# Designing an antibody against a Galbibacter lipocalin

The target is a lipocalin family protein from Galbibacter, or possibly one domain of it. Its site combines strands and acidic loops with a hydrophobic stretch near the N-terminus.

Target sequence: MKRFLFFSLLTLFITFTSCSNDDDGYTPYNQRLIGQWFLTGVTQNGMLTAPDECTSQTYLNFVNLEDVITQSYGKDMNDVCNSTAAEAFKYAVSENLQLVLFDDEEAFNIFDIIDLTGNELTIEDSGNGIQLVFQK

Starting antibody Fv: VH: EVQLVQSGAEVKKPGESLRISCKGSGYSFTYRAMEWVRQMPGKGLEWMGDILPYNSGTTYSPSFQGHVTISADKSISTAYLQWSSLKASDTAMYYCARQRGAKSQALDYWGQGTLVTVSS VL: DIVMTQTPLSLPVTPGEPASISCKSSQSLLYELSGKNGLTWYLQKPGQSPQLLIYWASNRFSGVPDRFSGSGSGTDFTLKISRVEAEDVGVYYCQNGYTALITFGQGTKLEIK

This is the structural model for those sequences.
Amino acid sequence: MKRFLFFSLLTLFITFTSCSNDDDGYTPYNQRLIGQWFLTGVTQNGMLTAPDECTSQTYLNFVNLEDVITQSYGKDMNDVCNSTAAEAFKYAVSENLQLVLFDDEEAFNIFDIIDLTGNELTIEDSGNGIQLVFQK
Amino acid sequence: EVQLVQSGAEVKKPGESLRISCKGSGYSFTYRAMEWVRQMPGKGLEWMGDILPYNSGTTYSPSFQGHVTISADKSISTAYLQWSSLKASDTAMYYCARQRGAKSQALDYWGQGTLVTVSS
Amino acid sequence: DIVMTQTPLSLPVTPGEPASISCKSSQSLLYELSGKNGLTWYLQKPGQSPQLLIYWASNRFSGVPDRFSGSGSGTDFTLKISRVEAEDVGVYYCQNGYTALITFGQGTKLEIK
């Protein structure tokens, strides 16, 4: 068992054939996403695991209707809390309820939105059975 | 095409201040972290720190914390590396490099380097 | 800090022969959920800036010839050149990108004999 729940918000690349950001406007989900959301759970094979104090600093910060900043945290083998670099992306929510993080060169991450309430967001990375639960 | 163009070589004396620059073009400067890397004469690469221009957030190598300042001006797509008081040991080549992003944390494009010579 | 250790530090090769460079990290660079490793390889040719060769341990950057390949996972990584060419001379660096604190190996100088 790894002591270290570094997750990467990195996934497979998808060529974005540009449904441009203006064709559909903003979805209701963009407005509901605004805010800083911290990781509170990881579900794998149906089993929910709460992150430790370090990993729970992992966040998605939807700064406005277009931009998101994210950073992952985890303990190393010496029990010292480390992070990845903070990274900025544009984001969109597709008609199929996929959260896409991208920039002008490529799409970086695609998540299925499993649930979104006023204070809880559950996303799943590419149907691999790993769900990430965030709270704001 | 992505390009990083650095300011020209500098010859300075110990105790002087200096700011060198790195202008990025051909990409969305605001969304990509810019890294600074030192290479002392005949030595390997040393990471100094970075900046995310979107929010001006910086991370410094412990070896350089307090010795240099990293900043950026989004309006002109330019990152800066600055010393308030140079030392002879600051004589080195300084590179800026763009972080490829969340996909790898790799440095995909590099500036041409700025040679800084600090001598009495 | 994650310490990156390269071997050998000097690597003379005859053109057309293979070359192999080892990089070892003091901690695992494996992202458990994605299965990717935060390990990158660069070449710095004489008098030039470093250039990206391999990211995520095994992915060739655009324009890098397929004679370059990267492998390994966790703490042990290898860069291989299947047939060394004269243009491959320079210093090779591995880089940890696992945390926000980037570290480089010491470099391996590849020379033509």
């Amino acid at each position: 068992m790894k002591r270290f729940l570094f997750f990467s918000l990195l996934t497979l690349f998808i060529t974005f054939t540009s449904c441009s950001n203006d064709d559909d406007g903003y979805t209701p989900y963009n407005q509901r996403l605004i805010g800083q959301w911290f990781l509170t759970g990881v579900t794998q094979n149906g089993m929910l695991t709460a992150p430790d104090e370090c990993t729970s600093q992992t966040y998605l910060n939807f700064v406005n209707l277009e931009d998101v900043i994210t950073q992952s945290y985890g303990k190393d083998m010496n029990d010292v809390c480390n992070s990845t670099a903070a990274e900025a992306f544009k984001y969109a929510v597709s008609e199929n309820l996929q959260l896409v993080l991208f920039d002008d060169e490529e799409a970086f991450n695609i998540f299925d939105i499993i649930d979104l309430t006023g204070n809880e967001l559950t996303i799943e990375d590419s149907g691999n059975g790993i769900q990430l639960v965030f709270q704001k | 095409e992505v390009q990083l163009v650095q300011s020209g070589a500098e010859v300075k004396k110990p105790g002087e201040s200096l700011r060198i620059s790195c202008k990025g073009s051909g990409y969305s400067f605001t969304y990509r972290a810019m890294e600074w890397v030192r290479q002392m004469p005949g030595k390997g690469l040393e990471w100094m720190g970075d900046i995310l221009p979107y929010n001006s957030g910086t991370t410094y190598s412990p070896s350089f914390q307090g010795h240099v300042t990293i900043s950026a001006d989004k309006s002109i797509s330019t990152a800066y590396l600055q010393w308030s008081s140079l030392k002879a040991s600051d004589t080195a080549m300084y590179y800026c490099a763009r972080q490829r992003g969340a996909k790898s944390q790799a440095l995909d494009y590099w500036g041409q380097g700025t040679l800084v010579t600090v001598s009495s | 800090d994650i310490v990156m250790t390269q071997t050998p530090l000097s690597l003379p090769v005859t053109p057309g022969e293979p070359a192999s460079i080892s990089c070892k990290s003091s901690q695992s660079l494996l992202y458990e959920l994605s299965g990717k490793n935060g390990l990158t390889w660069y070449l710095q040719k004489p008098g030039q800036s470093p250039q990206l060769l391999i990211y995520w341990a095994s992915n060739r950057f655009s324009g890098v010839p397929d004679r370059f390949s990267g492998s390994g996972s966790g703490t042990d990584f290898t860069l291989k050149i299947s047939r060394v060419e004269a243009e491959d001379v320079g210093v090779y660096y591995c880089q940890n990108g696992y945390t926000a604190l980037i570290t480089f190996g010491q470099g391996t100088k590849l020379e033509i004999k």

All structures and outcomes here are model predictions, untested by experiment. Numbering runs sequentially along each chain. Each candidate is built on and compared with the template, the best design so far.

## The acidic loop and neighbouring strands

The first candidate is heavy-chain R32I+R100I. R32 forms salt bridges with target D103 and E105, while R100 grazes target E106 and F108. The variant is predicted to lose much of its affinity, and no reliable pose emerges. Isoleucine cannot pair with carboxylates, a plausible cost, though the two edits cannot be separated here.

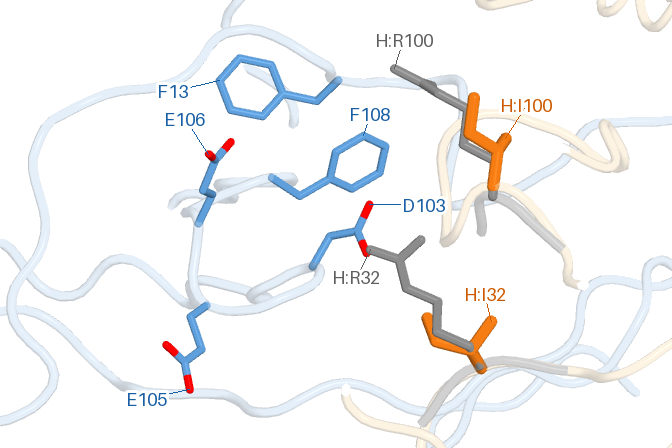
Heavy-chain R32I+R100I near target D103, E105, E106 and F108, with old side chains gray, new ones orange and target residues blue. In every panel, a dashed line is a polar contact in that particular model; the text goes by what most predictions agree on, which may be fewer bonds.

Next comes heavy-chain Y54G + light-chain Y31F. Y54 lies against target V63, D67, I69 and A88 and hydrogen-bonds to D67; light-chain Y31 touches target F6 and S8. With these edits, the target is expected to find the antibody a looser partner. The pose changes: G54 makes no lasting contact, and F31 meets target A85 and E87. Losing the ring at position 54 may remove an anchor.

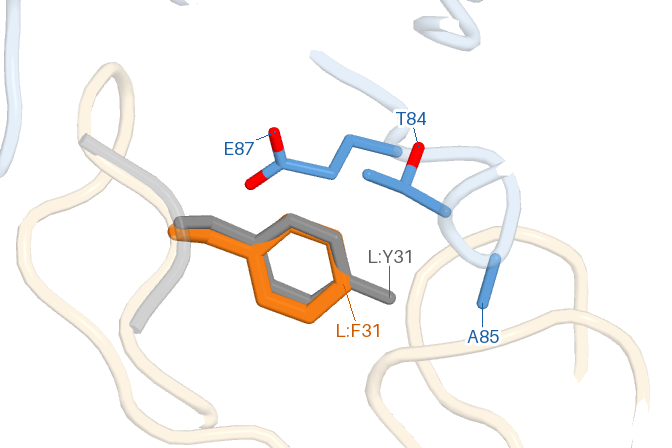
Light-chain Y31F near target T84, A85 and E87, with the old binder laid onto the new pose.

In heavy-chain Y31K+G101D, the old tyrosine hydrogen-bonds to target D67 and K90 and rests on them and A88, while G101 brushes target E87. The modelled interface is far worse than the template's, with no dependable pose. Both edits bring like charges together, lysine near K90 and aspartate near E87, so either could be responsible.

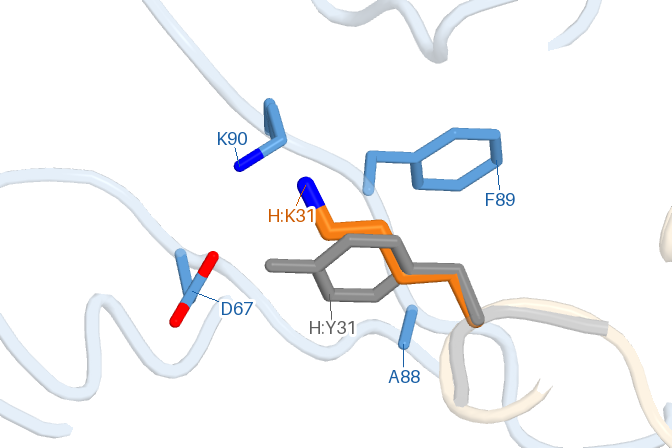
Heavy-chain Y31K among target D67, A88, F89 and K90, with the variant laid onto the template's pose.

## The light-chain rim

Light-chain S28R+L101I alters a serine that just reaches target M77 and a leucine without persistent contact. The variant is kept as the new template, since it is predicted to bind better. Neither new residue contacts the target steadily, so the contacts leave the gain unexplained.

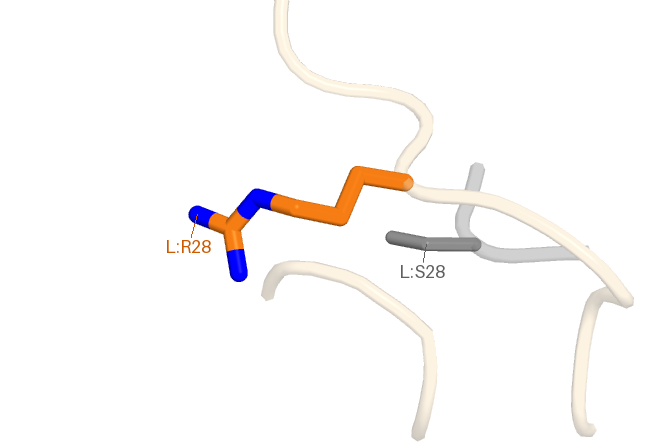
Light-chain S28R, with no target residue close enough to draw.

## CDR-H1 and CDR-H2

Heavy-chain Y31G+Y54S replaces both tyrosines that hydrogen-bond to target D67. Together they also cover target I69 and A88 through K90. Judged against the template, the predicted hold is far looser. No trustworthy pose is found, probably because such small residues cannot cover this surface.

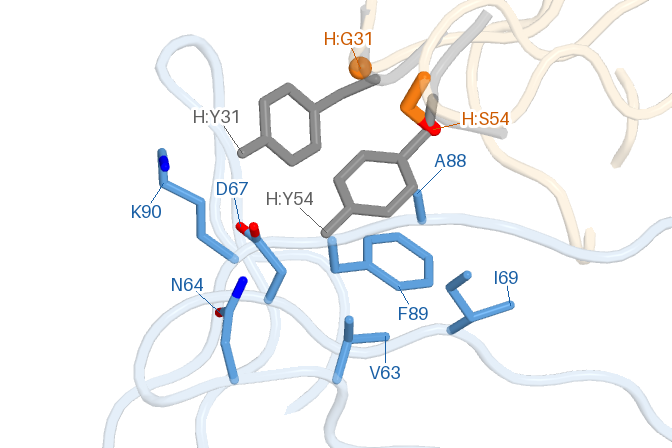
Heavy-chain Y54S+Y31G around target D67, I69, A88 and K90, with the variant laid onto the template's pose.

Heavy-chain Y31F + light-chain T99D removes the hydroxyl that bonds to target D67 and K90 and changes a threonine resting on target N82. Computed affinity falls sharply. F31 keeps the packing but not the hydrogen bonds, and D99 only skims target S83. The pose shifts, and light-chain A100 leaves target A85. The missing hydroxyl or the added charge on an acidic target could account for this.

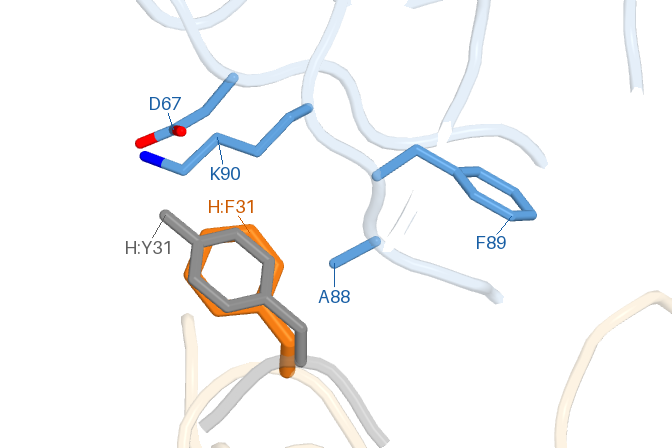
Heavy-chain Y31F beside target D67, A88, F89 and K90.

Heavy-chain Y27W+Y54H changes a tyrosine that grazes target D104 and E105 and the one contacting target D67, I69 and A88. The target should find this candidate a much looser partner, according to the prediction. Yet H54 retains those contacts, hydrogen bond included, and reaches target V63. W27 still skims E105, and light-chain A100 loses target A85. These small differences hardly explain so large a drop.

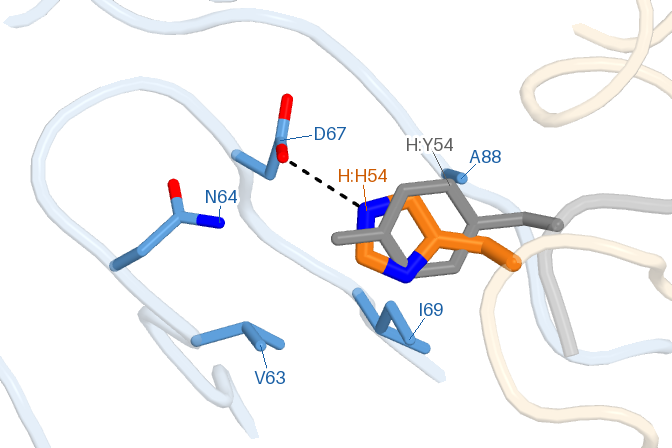
Heavy-chain Y54H beside target V63, N64, D67, I69 and A88.

In heavy-chain S28M+L52V, the serine hydrogen-bonds to target D104 and the leucine lies across target A86, E87 and A88. The computed fit is much poorer than the template's, and no pose is convincing. Methionine lacks serine's hydroxyl and valine has less reach than leucine; either may matter.

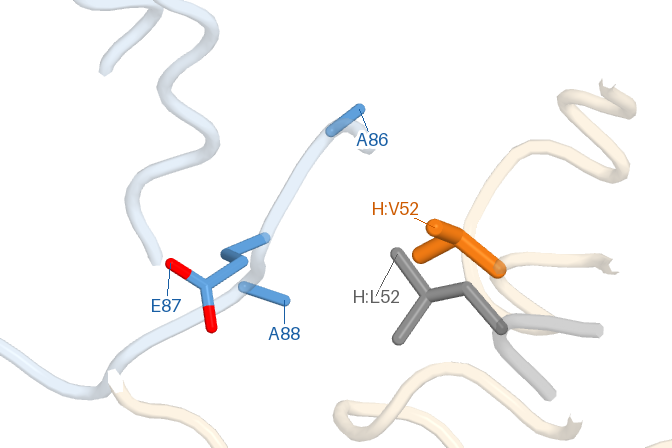
Heavy-chain L52V facing target A86, E87 and A88.

Heavy-chain R32H changes only the arginine paired with target D103 and E105. The variant is dropped, as it is predicted to bind far worse. H32 hydrogen-bonds to target D104 instead. Heavy-chain Y54 gains a bond to target N64, but heavy-chain Y31 loses target F89 and light-chain A100 loses target A85. Histidine is shorter and mostly neutral, so this result, like the earlier one with isoleucine, suggests a need for a long, positive side chain.

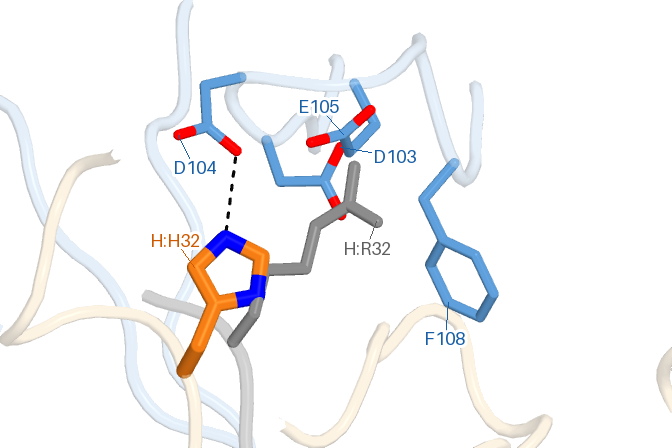
Heavy-chain R32H near target D103, D104, E105 and F108.

## CDR-H3 and the surrounding loops

Heavy-chain G101K adds a side chain where glycine only brushes target E87. Its modelled hold is firmer, and it becomes the template. K101 lies along target F89 and F108, hydrogen-bonds to the backbone of A88 and forms a salt bridge with D103. Heavy-chain S28 also gains a backbone hydrogen bond with target D104. Lysine probably suits this spot because its hydrocarbon stem covers the rings while its tip reaches polar partners, which the short, acidic aspartate would do poorly.

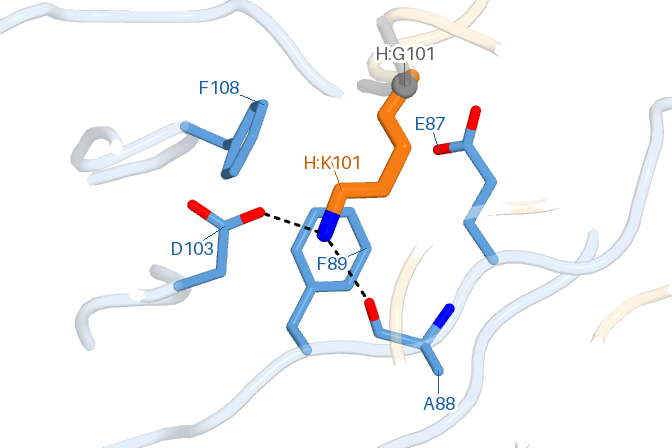
Heavy-chain G101K among target E87, A88, F89, D103 and F108.

Heavy-chain R100L + light-chain E32D changes the arginine grazing target E106 and F108 and a glutamate with no stable contact. The variant gains predicted affinity and is carried forward. L100 makes no steady contact, but D32 nestles against target L5, F6 and F7 and hydrogen-bonds to the backbone of L5 and F6. Heavy-chain Q99 and A102 pick up target E87 and L10, while heavy-chain K103 loses a bond to E87. Light-chain Y31 trades target T84 for F7. The shorter acid may fit the target's backbone better, although neither edit is tried alone.

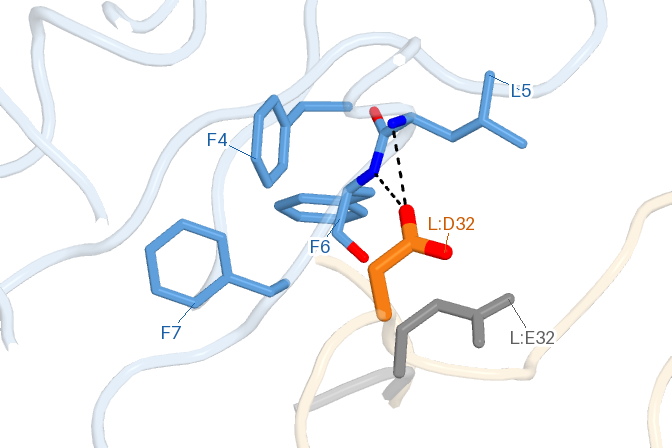
Light-chain E32D beside target F4, L5, F6 and F7.

Heavy-chain L52Y enlarges a leucine that now rests only on target A88. The target is predicted to find this a far looser partner. Y52 touches target E87 and A88 and bonds to the A88 backbone, but the pose shifts. Heavy-chain Y54 loses target V63, Q99 loses E87, and K101 loses its salt bridge. The ring seems to win local contacts by displacing its neighbours.

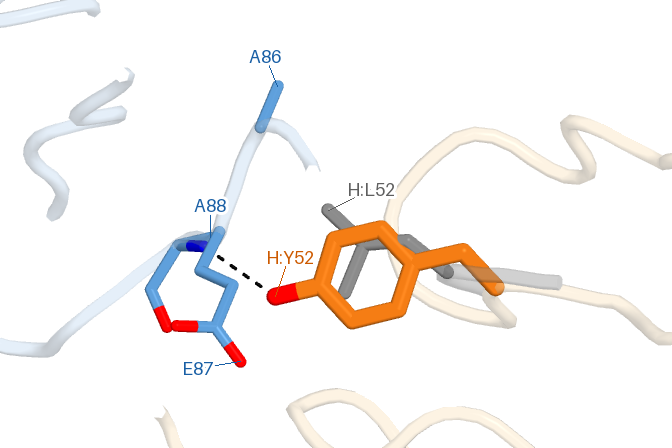
Heavy-chain L52Y facing target A86, E87 and A88.

Heavy-chain K101Q + light-chain L33V replaces the lysine bridging to target D103 and a leucine touching target F7 and I130. The modelled interface is about as good as the template's, so the template stays. Q101 keeps the packing on target F89 and F108 and the bond to A88, but not the salt bridge. V33 keeps its contacts and adds target L12, while heavy-chain S28 and Y31 each lose a hydrogen bond. Reach may matter more than charge at position 101, unless valine is compensating.

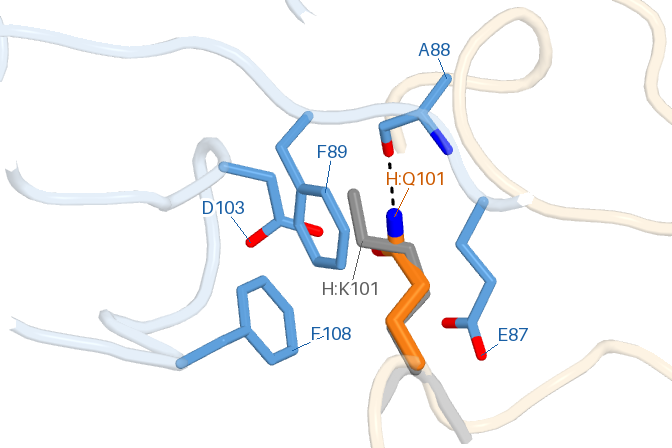
Heavy-chain K101Q among target E87, A88, F89, D103 and F108.

Light-chain D32W replaces the aspartate nestled against target L5 through F7. This variant is set aside, with much weaker binding predicted. The pose shifts, and W32 meets target L39, V42 and T55 instead. Heavy-chain R32 and L52 gain target D104 and A86, but heavy-chain Q99, K101 and A102 lose their contacts with E87, D103 and L10. Tryptophan is probably too bulky, and it cannot accept hydrogen bonds as aspartate does.

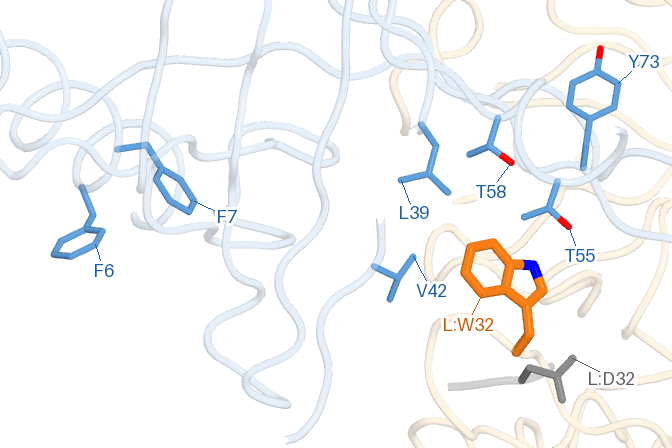
Light-chain D32W with target F6, F7, L39, V42 and T55.

## What the target wants

The best design carries heavy-chain R100L+G101K and light-chain S28R+E32D+L101I. It has a confidently modelled interface and is predicted to bind far better than the starting antibody.

Final design: VH: EVQLVQSGAEVKKPGESLRISCKGSGYSFTYRAMEWVRQMPGKGLEWMGDILPYNSGTTYSPSFQGHVTISADKSISTAYLQWSSLKASDTAMYYCARQLKAKSQALDYWGQGTLVTVSS VL: DIVMTQTPLSLPVTPGEPASISCKSSQRLLYDLSGKNGLTWYLQKPGQSPQLLIYWASNRFSGVPDRFSGSGSGTDFTLKISRVEAEDVGVYYCQNGYTAIITFGQGTKLEIK

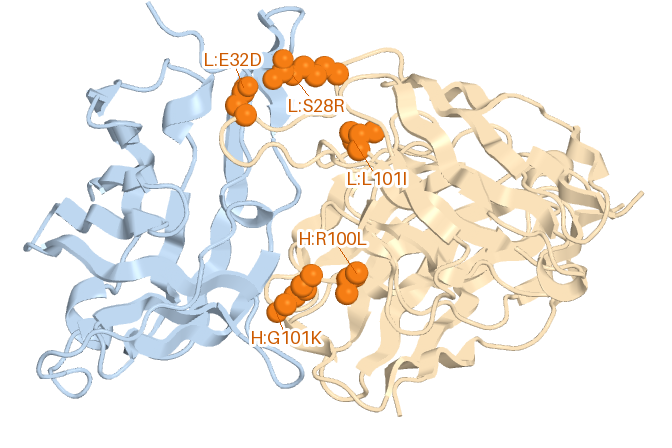
The whole final complex, target pale blue and binder pale orange, with side chains that differ from the start as orange spheres.

On the heavy chain, the predictions favor arginine at 32 facing target D103 and E105, leucine at 52 over target A88, and a long side chain with a polar tip at 101 across target F89 and F108. They also favor keeping heavy-chain Y31 and Y54 around target D67, though these are changed only in combination with other edits. On the light chain, they favor aspartate at 32 against the target's N-terminal backbone.

They argue against removing the charge at heavy-chain 32 and against bulky rings at heavy-chain 52 or light-chain 32, where new local contacts come at the expense of the wider interface.